A helical minibinder against the Yatapoxvirus 16L protein

The starting design was a 71-residue minibinder that laid its first helix across a largely helical surface of the Yatapoxvirus 16L protein, with its third helix touching one edge of the site.

Target sequence: MENSCNFNNSIKNVIVFYINEKALIEEKKMLSCYENKLLNLIKEDCENIMLKYKPNLSYICSLLKVDDTSEENIKHIKDQIIESLENDNRPSVKLAIISLISMIVEMNGYKGKNIPMSFLIEDIALKISENSEDLINFINIKNKQKSFILKKVSYLFWWVSILCLLGYFIKNITKT

Starting binder: MRRERRRVLRLFLKFFIVLIYLEYNGDDPALRRAYYSFMYDEFKDMLDETDDPDLIEKIRYYLDYIERELE

Co-folded model of the target and the binder:
Amino acid sequence: MENSCNFNNSIKNVIVFYINEKALIEEKKMLSCYENKLLNLIKEDCENIMLKYKPNLSYICSLLKVDDTSEENIKHIKDQIIESLENDNRPSVKLAIISLISMIVEMNGYKGKNIPMSFLIEDIALKISENSEDLINFINIKNKQKSFILKKVSYLFWWVSILCLLGYFIKNITKT
Amino acid sequence: MRRERRRVLRLFLKFFIVLIYLEYNGDDPALRRAYYSFMYDEFKDMLDETDDPDLIEKIRYYLDYIERELE
């Protein structure tokens, strides 16, 4: 129970840290070793999403009018995002939302001075972190699958190397 | 106008969520095809309800995108 509360707070801190990093805000907050591990996992997934789905994110940001940094529009953006999270709490949706907020802060030039935007980031990060074990397990499982594939590729290259050496020895033996 | 834009926004966000779900969970070709086909029908229905030329252009972009993915 106490560990569950610590995990929720840790993932919230990591999400806020990541979004601030995308906004090019200098972070003075130090992350724990555990939080840095989570940050690297979230950053990898979200950067891949932003690269692969940049046109989709750009169209959504255009419809949200993210360059309008008025309090009214930022509240509208927050309400749309929270509605999505209330309707669907799957880990993939949480990653999609983190990626969307990252695109929003990049496009609207948020540098930590727009108070409604800072509340949006905090409120959505809190909402995502309310049941954080599903997201943490999800991103950890993805890394185990990636590591397993890399190990299989390395094992294949090892066997190819052995077969090449064996062929060379056979050739040298039969020369005489 | 404003209500039209909000409906289109919800559809675009829904599709983005579908794309991310399929990226991380959708190795089943039948499931992938079913999601794309459903979204295609949603975009076609939305196109019939949309008058704004800018929104029509974006909806047609997604229709073309889905057609290529279903090939």

The binder's Leu9, Phe12, Leu13, Phe16, Ile17 and Ile20 formed a nonpolar stripe against target residues including Ile49, Tyr53, Ile60, Leu63, Val93 and Ala96. Its Arg10 and Glu23 made salt bridges to the target's Glu83 and Lys52, and its Lys58, Tyr61 and Tyr62 gathered around the target's Tyr59. All structures and effects were computed, not measured, by comparing predicted interfaces. Each design was judged against the template, meaning the best design up to that point.

The first design combined R6Q and I17F, and computed binding went up. Binder Ile17 had touched only the target's Val93, whereas the larger phenylalanine also reached Ser84, Ala96 and Ile97, apparently filling a mostly nonpolar space. Binder Gln6 formed a hydrogen bond to the target's Gln80, which arginine had merely grazed. Either could have helped, and both entered the template.

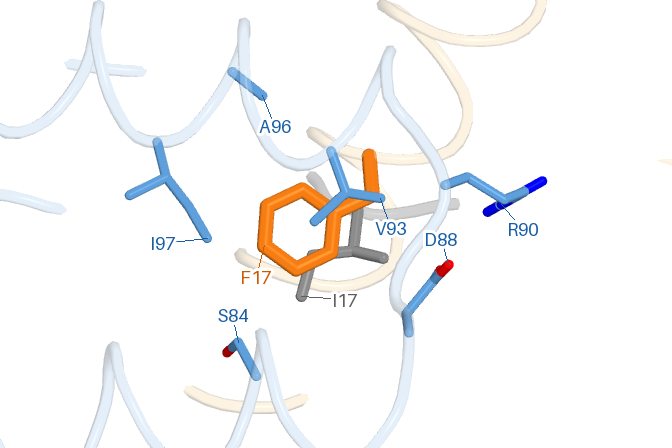
I17F near target Ser84, Val93, Ala96 and Ile97, with the old side chain gray, the new one orange and target residues blue. Each close-up shows one of several predicted models, with close polar atoms joined by dashes; the text counts only contacts that most of the models share.

With F12K and D27Q, computed binding went down sharply. Binder Phe12 had rested against the target's Tyr59 and Leu63, and lysine kept only Leu63. Loop position 27 made no lasting contact in either form, so a charge placed against this nonpolar patch was the likelier cause.

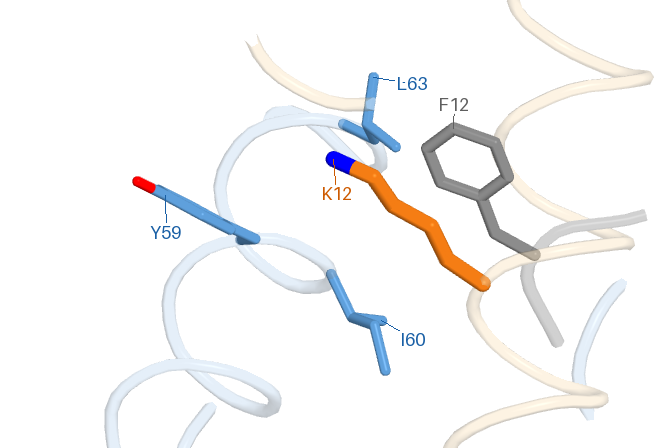
F12K beside target Tyr59, Ile60 and Leu63.

F17Y and Y65F left computed binding about level, and the template stood. Binder Tyr17 retained the contacts of phenylalanine and added a hydrogen bond to the target's Ser84, while position 65 stayed out of the interface. The new bond may only have repaid the cost of taking the hydroxyl out of water.

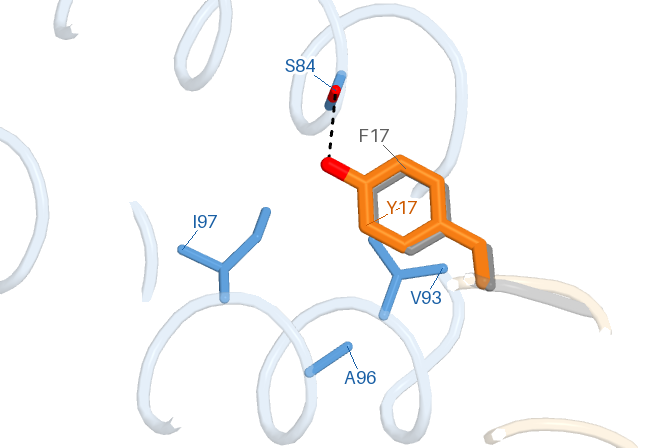
F17Y among target Ser84, Val93, Ala96 and Ile97.

Computed binding went down with F12Y and Y21Q. Binder Tyr12 added the target's Ile60 to its neighbours, and Gln21 stayed against the target's Arg90 while gaining hydrogen bonds to it and Ser92. Binder Tyr24 lost touch with the target's Asp45, but otherwise the contacts offered little explanation for the decline.

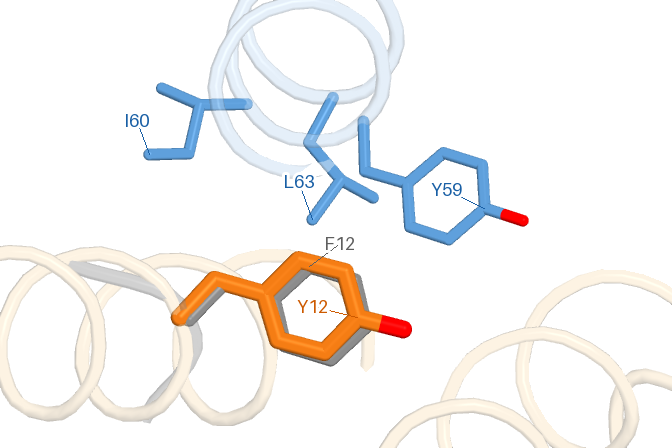
F12Y beside target Tyr59, Ile60 and Leu63.

Pairing Q6R with I20V made no appreciable difference to computed binding, and neither was kept. Restoring the binder's arginine removed the hydrogen bond to the target's Gln80. The shorter Val20 gave up the target's Tyr53 but held Ile49, Ser92 and Ala96. Unless these effects cancelled, the first design had probably owed more to Phe17 than to Gln6.

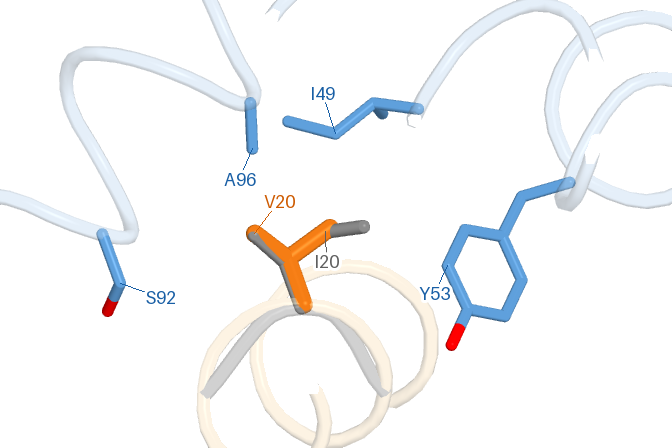
I20V among target Ile49, Tyr53, Ser92 and Ala96.

The replacements F16M and F17M sent computed binding down steeply. At binder position 16, methionine kept the target's Tyr53 and Leu57 and picked up Asn56, but lost Ile49, Ile60 and Ala96. At position 17 it reached only Val93. Nonpolar character alone seemed insufficient, as the flexible chains covered less of the site than the broad rings, though the loss could not be divided between them.

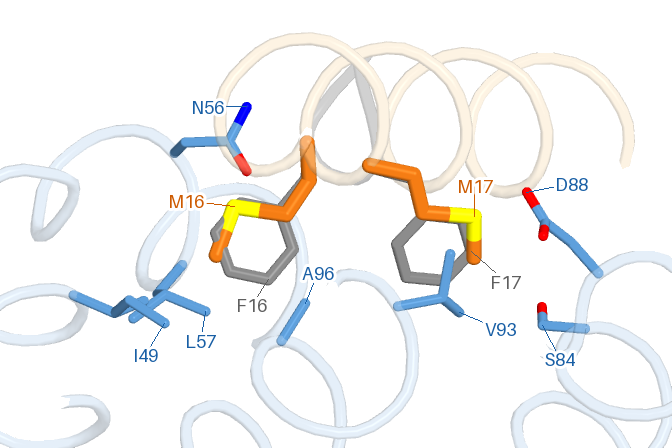
F16M and F17M with target Ile49, Asn56, Leu57, Ser84, Val93 and Ala96.

A design carrying R5Y and E23Y held computed binding steady and was set aside. Binder Tyr5 still touched the target's Leu63, losing arginine's backbone hydrogen bonds to Ser62 and Leu63 but also its unfavorable closeness to the positive Lys65. Binder Tyr23 lay against the target's Lys52 and Tyr53, replacing a salt bridge and a hydrogen bond. Gains and losses may have balanced.

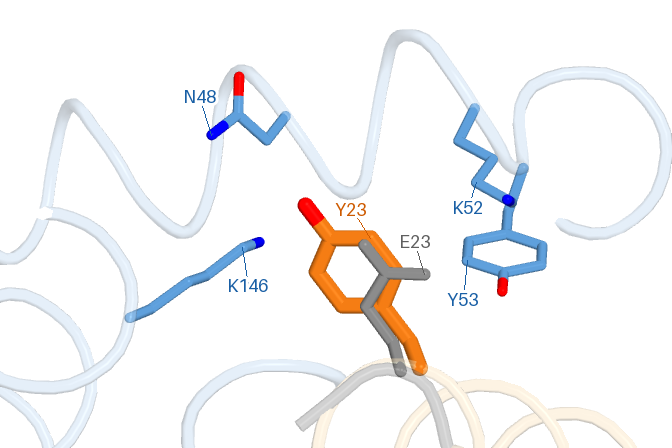
E23Y near target Asn48, Lys52 and Tyr53.

For R5F with Y61W, computed binding was essentially unchanged. Binder Phe5 met only the target's Leu63. The larger Trp61 extended from the target's Tyr59 to Pro55, while binder Tyr62 lost its hydrogen bond to Asn56. Extra aromatic surface at these margins brought no evident benefit, and the template remained.

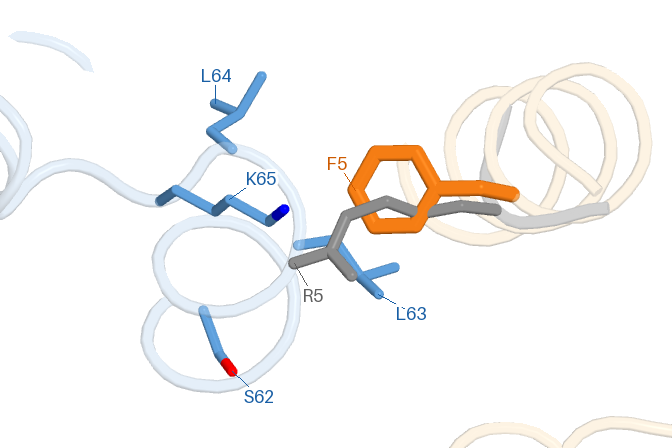
R5F near target Ser62, Leu63, Leu64 and Lys65.

When I20V was combined with Y62G, computed binding went up. Binder Val20 again let go of the target's Tyr53, and glycine gave up the contacts of Tyr62 with the target's Asn56 and Tyr59. Elsewhere, binder Val8 and Lys58 now reached the target's Leu63, and the backbone of Leu19 formed a hydrogen bond to Tyr53. Removing bulk may have let the helices settle differently. The earlier neutral design containing I20V pointed toward Y62G, without isolating it. Both replacements joined the template.

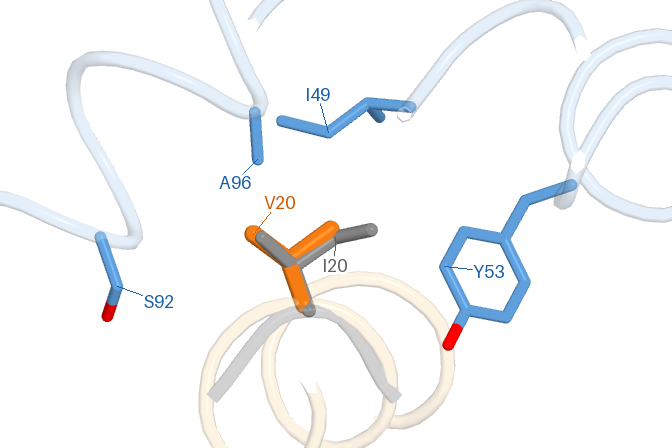
I20V with target Ile49, Tyr53, Ser92 and Ala96.

F17Q together with L19R brought computed binding down. Binder Gln17 made a hydrogen bond to the target's Ser84 and still touched Val93, but lost Ala96 and Ile97. Binder Arg19 stayed against the target's Tyr53 and exchanged leucine's close contact with Asn56 for a hydrogen bond. The polar bonds seemed a poor trade for nonpolar coverage, consistent with a preference for a ring at position 17.

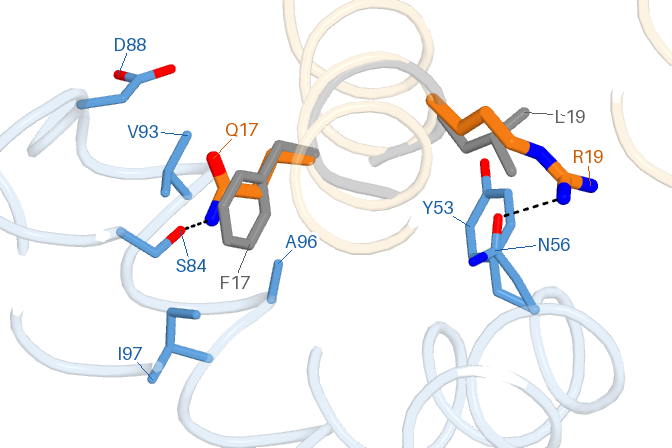
F17Q and L19R with target Tyr53, Asn56, Ser84, Val93, Ala96 and Ile97.

After E23K and Y24F, computed binding stayed about the same, so neither was adopted. Binder Lys23 lost the salt bridge to the target's Lys52 and lay along Asn48, Ile49 and Tyr53 instead. Binder Phe24 lacked tyrosine's hydrogen bond to the target's Asp45, but still touched that residue, Leu95 and Phe138, and added Ile49. Both polar links appeared replaceable.

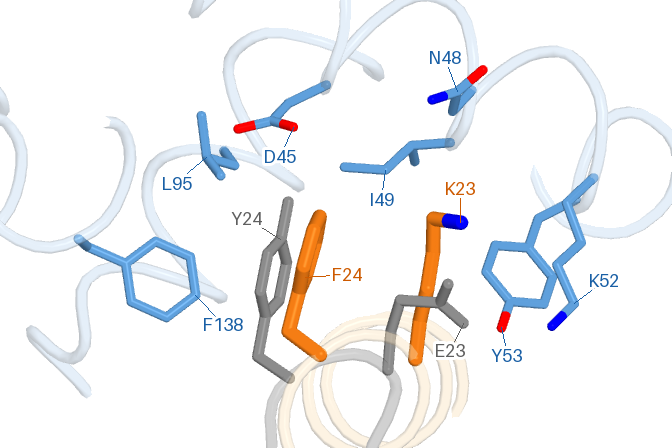
Y24F and E23K near target Asp45, Ile49, Lys52, Tyr53, Leu95 and Phe138, with the old binder overlaid on the new pose.

R5T and K58Q produced no clear shift in computed binding, leaving the template in place. Binder Thr5 removed the like charge near the target's Lys65 and only brushed Leu63. Binder Gln58 kept the target's Tyr59 but lost Leu63, as did Val8 and Phe12. Relief of repulsion may have offset the thinner contact.

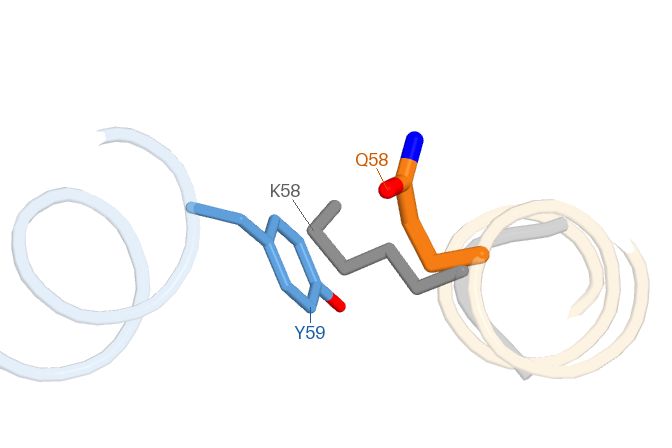
K58Q beside target Tyr59, with the old binder overlaid on the new pose.

Computed binding was similar with R3P and F12Q, which were not retained. Binder position 3 had no persistent contact before or after. Like lysine earlier, binder Gln12 kept the target's Leu63 and lost Tyr59, while Arg5 gained contacts with Ser62 and Leu63. Although the template now differed, this suggested that lysine's charge had mattered more than the missing ring.

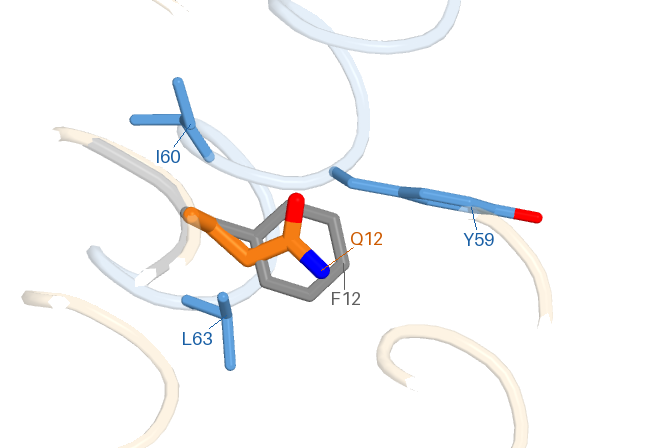
F12Q beside target Tyr59, Ile60 and Leu63.

Under E23P and Y61R, computed binding went down. Binder Pro23 scarcely reached the target's Lys52 and Tyr53, and neighbouring Tyr24 lost Asp45 and Leu95. Binder Arg61 kept the target's Tyr59 but not Pro55. Since designs with tyrosine or lysine at position 23 had held level without the salt bridge, distortion of the helix by proline was a plausible cause, though Arg61 may have contributed.

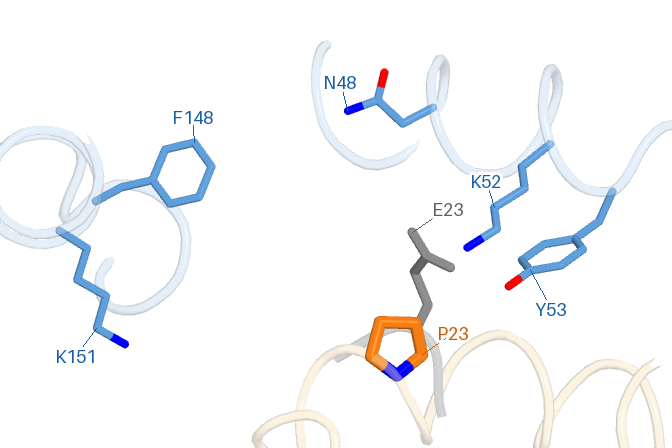
E23P near target Asn48, Lys52 and Tyr53.

The combination of Y35D and K58V left computed binding much as it was, and the template too. Binder Asp35 dropped tyrosine's faint contact with the target's Arg90, and Val58 kept Tyr59 without Leu63. Binder Phe12 traded the target's Leu63 for Asn56 and Ile60, and Glu57 gained a hydrogen bond to Tyr59, perhaps compensating.

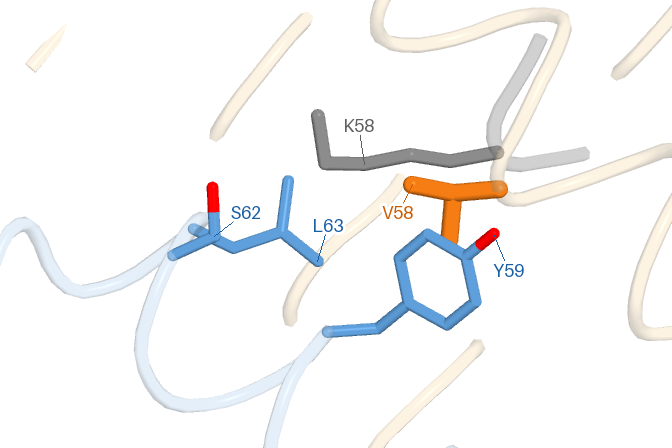
K58V near target Tyr59, Ser62 and Leu63.

With F12M and K58Q, computed binding did not move appreciably, and neither replacement was carried forward. Binder Met12 and Gln58 each preserved contact with the target's Tyr59 and Leu63. Methionine seemed an adequate substitute for the ring on this patch.

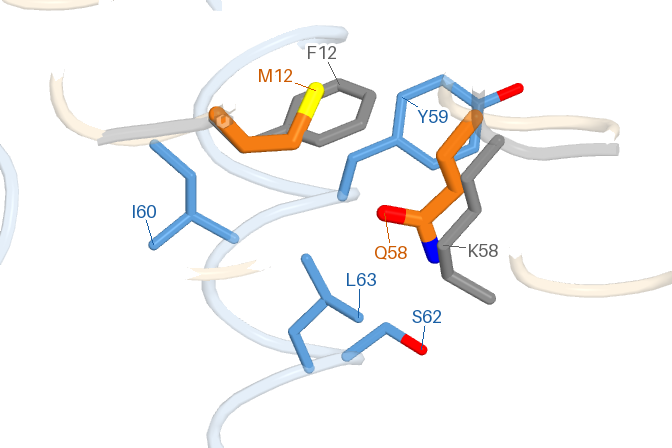
F12M and K58Q near target Tyr59, Ile60, Ser62 and Leu63.

The best design was therefore the template carrying R6Q, I17F, I20V and Y62G. Its interface was confidently predicted, and its computed binding was far above that of the starting design.

Final binder: MRRERQRVLRLFLKFFFVLVYLEYNGDDPALRRAYYSFMYDEFKDMLDETDDPDLIEKIRYGLDYIERELE

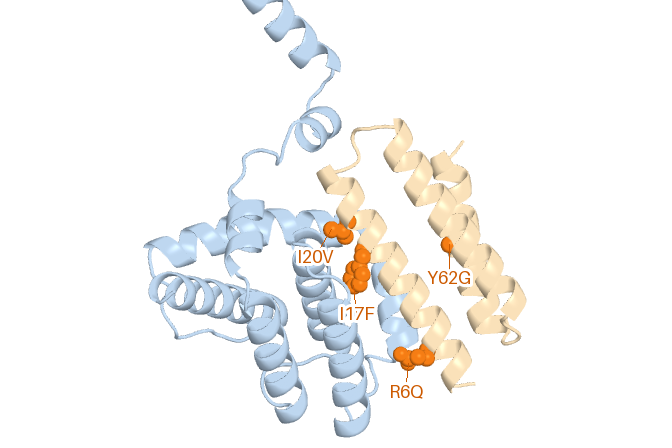
The final complex, with the target pale blue, the binder pale orange and side chains that differ from the start as orange spheres.

Overall, the predictions favored a nonpolar first helix with adjacent aromatic rings: binder Phe16 against the target's Ile49, Tyr53, Leu57, Ile60 and Ala96, and phenylalanine or tyrosine at position 17 against Ser84, Val93, Ala96 and Ile97. Valine sufficed at binder position 20, and either phenylalanine or tyrosine suited position 24, beside the target's Leu95 and Phe138. Position 12 accepted phenylalanine, methionine or glutamine. Binder Leu9, Arg10 and Leu13 remained in the interface but were never varied.

At the margins, binder positions 5, 23 and 58 tolerated varied side chains, and the best design had no side chain at position 62. The predictions disfavored designs with lysine at 12, methionines at both 16 and 17, glutamine at 17 or proline at 23, along with the pairing of Tyr12 and Gln21, although no replacement was tested alone. Covering the target's nonpolar surface appeared more useful than adding hydrogen bonds.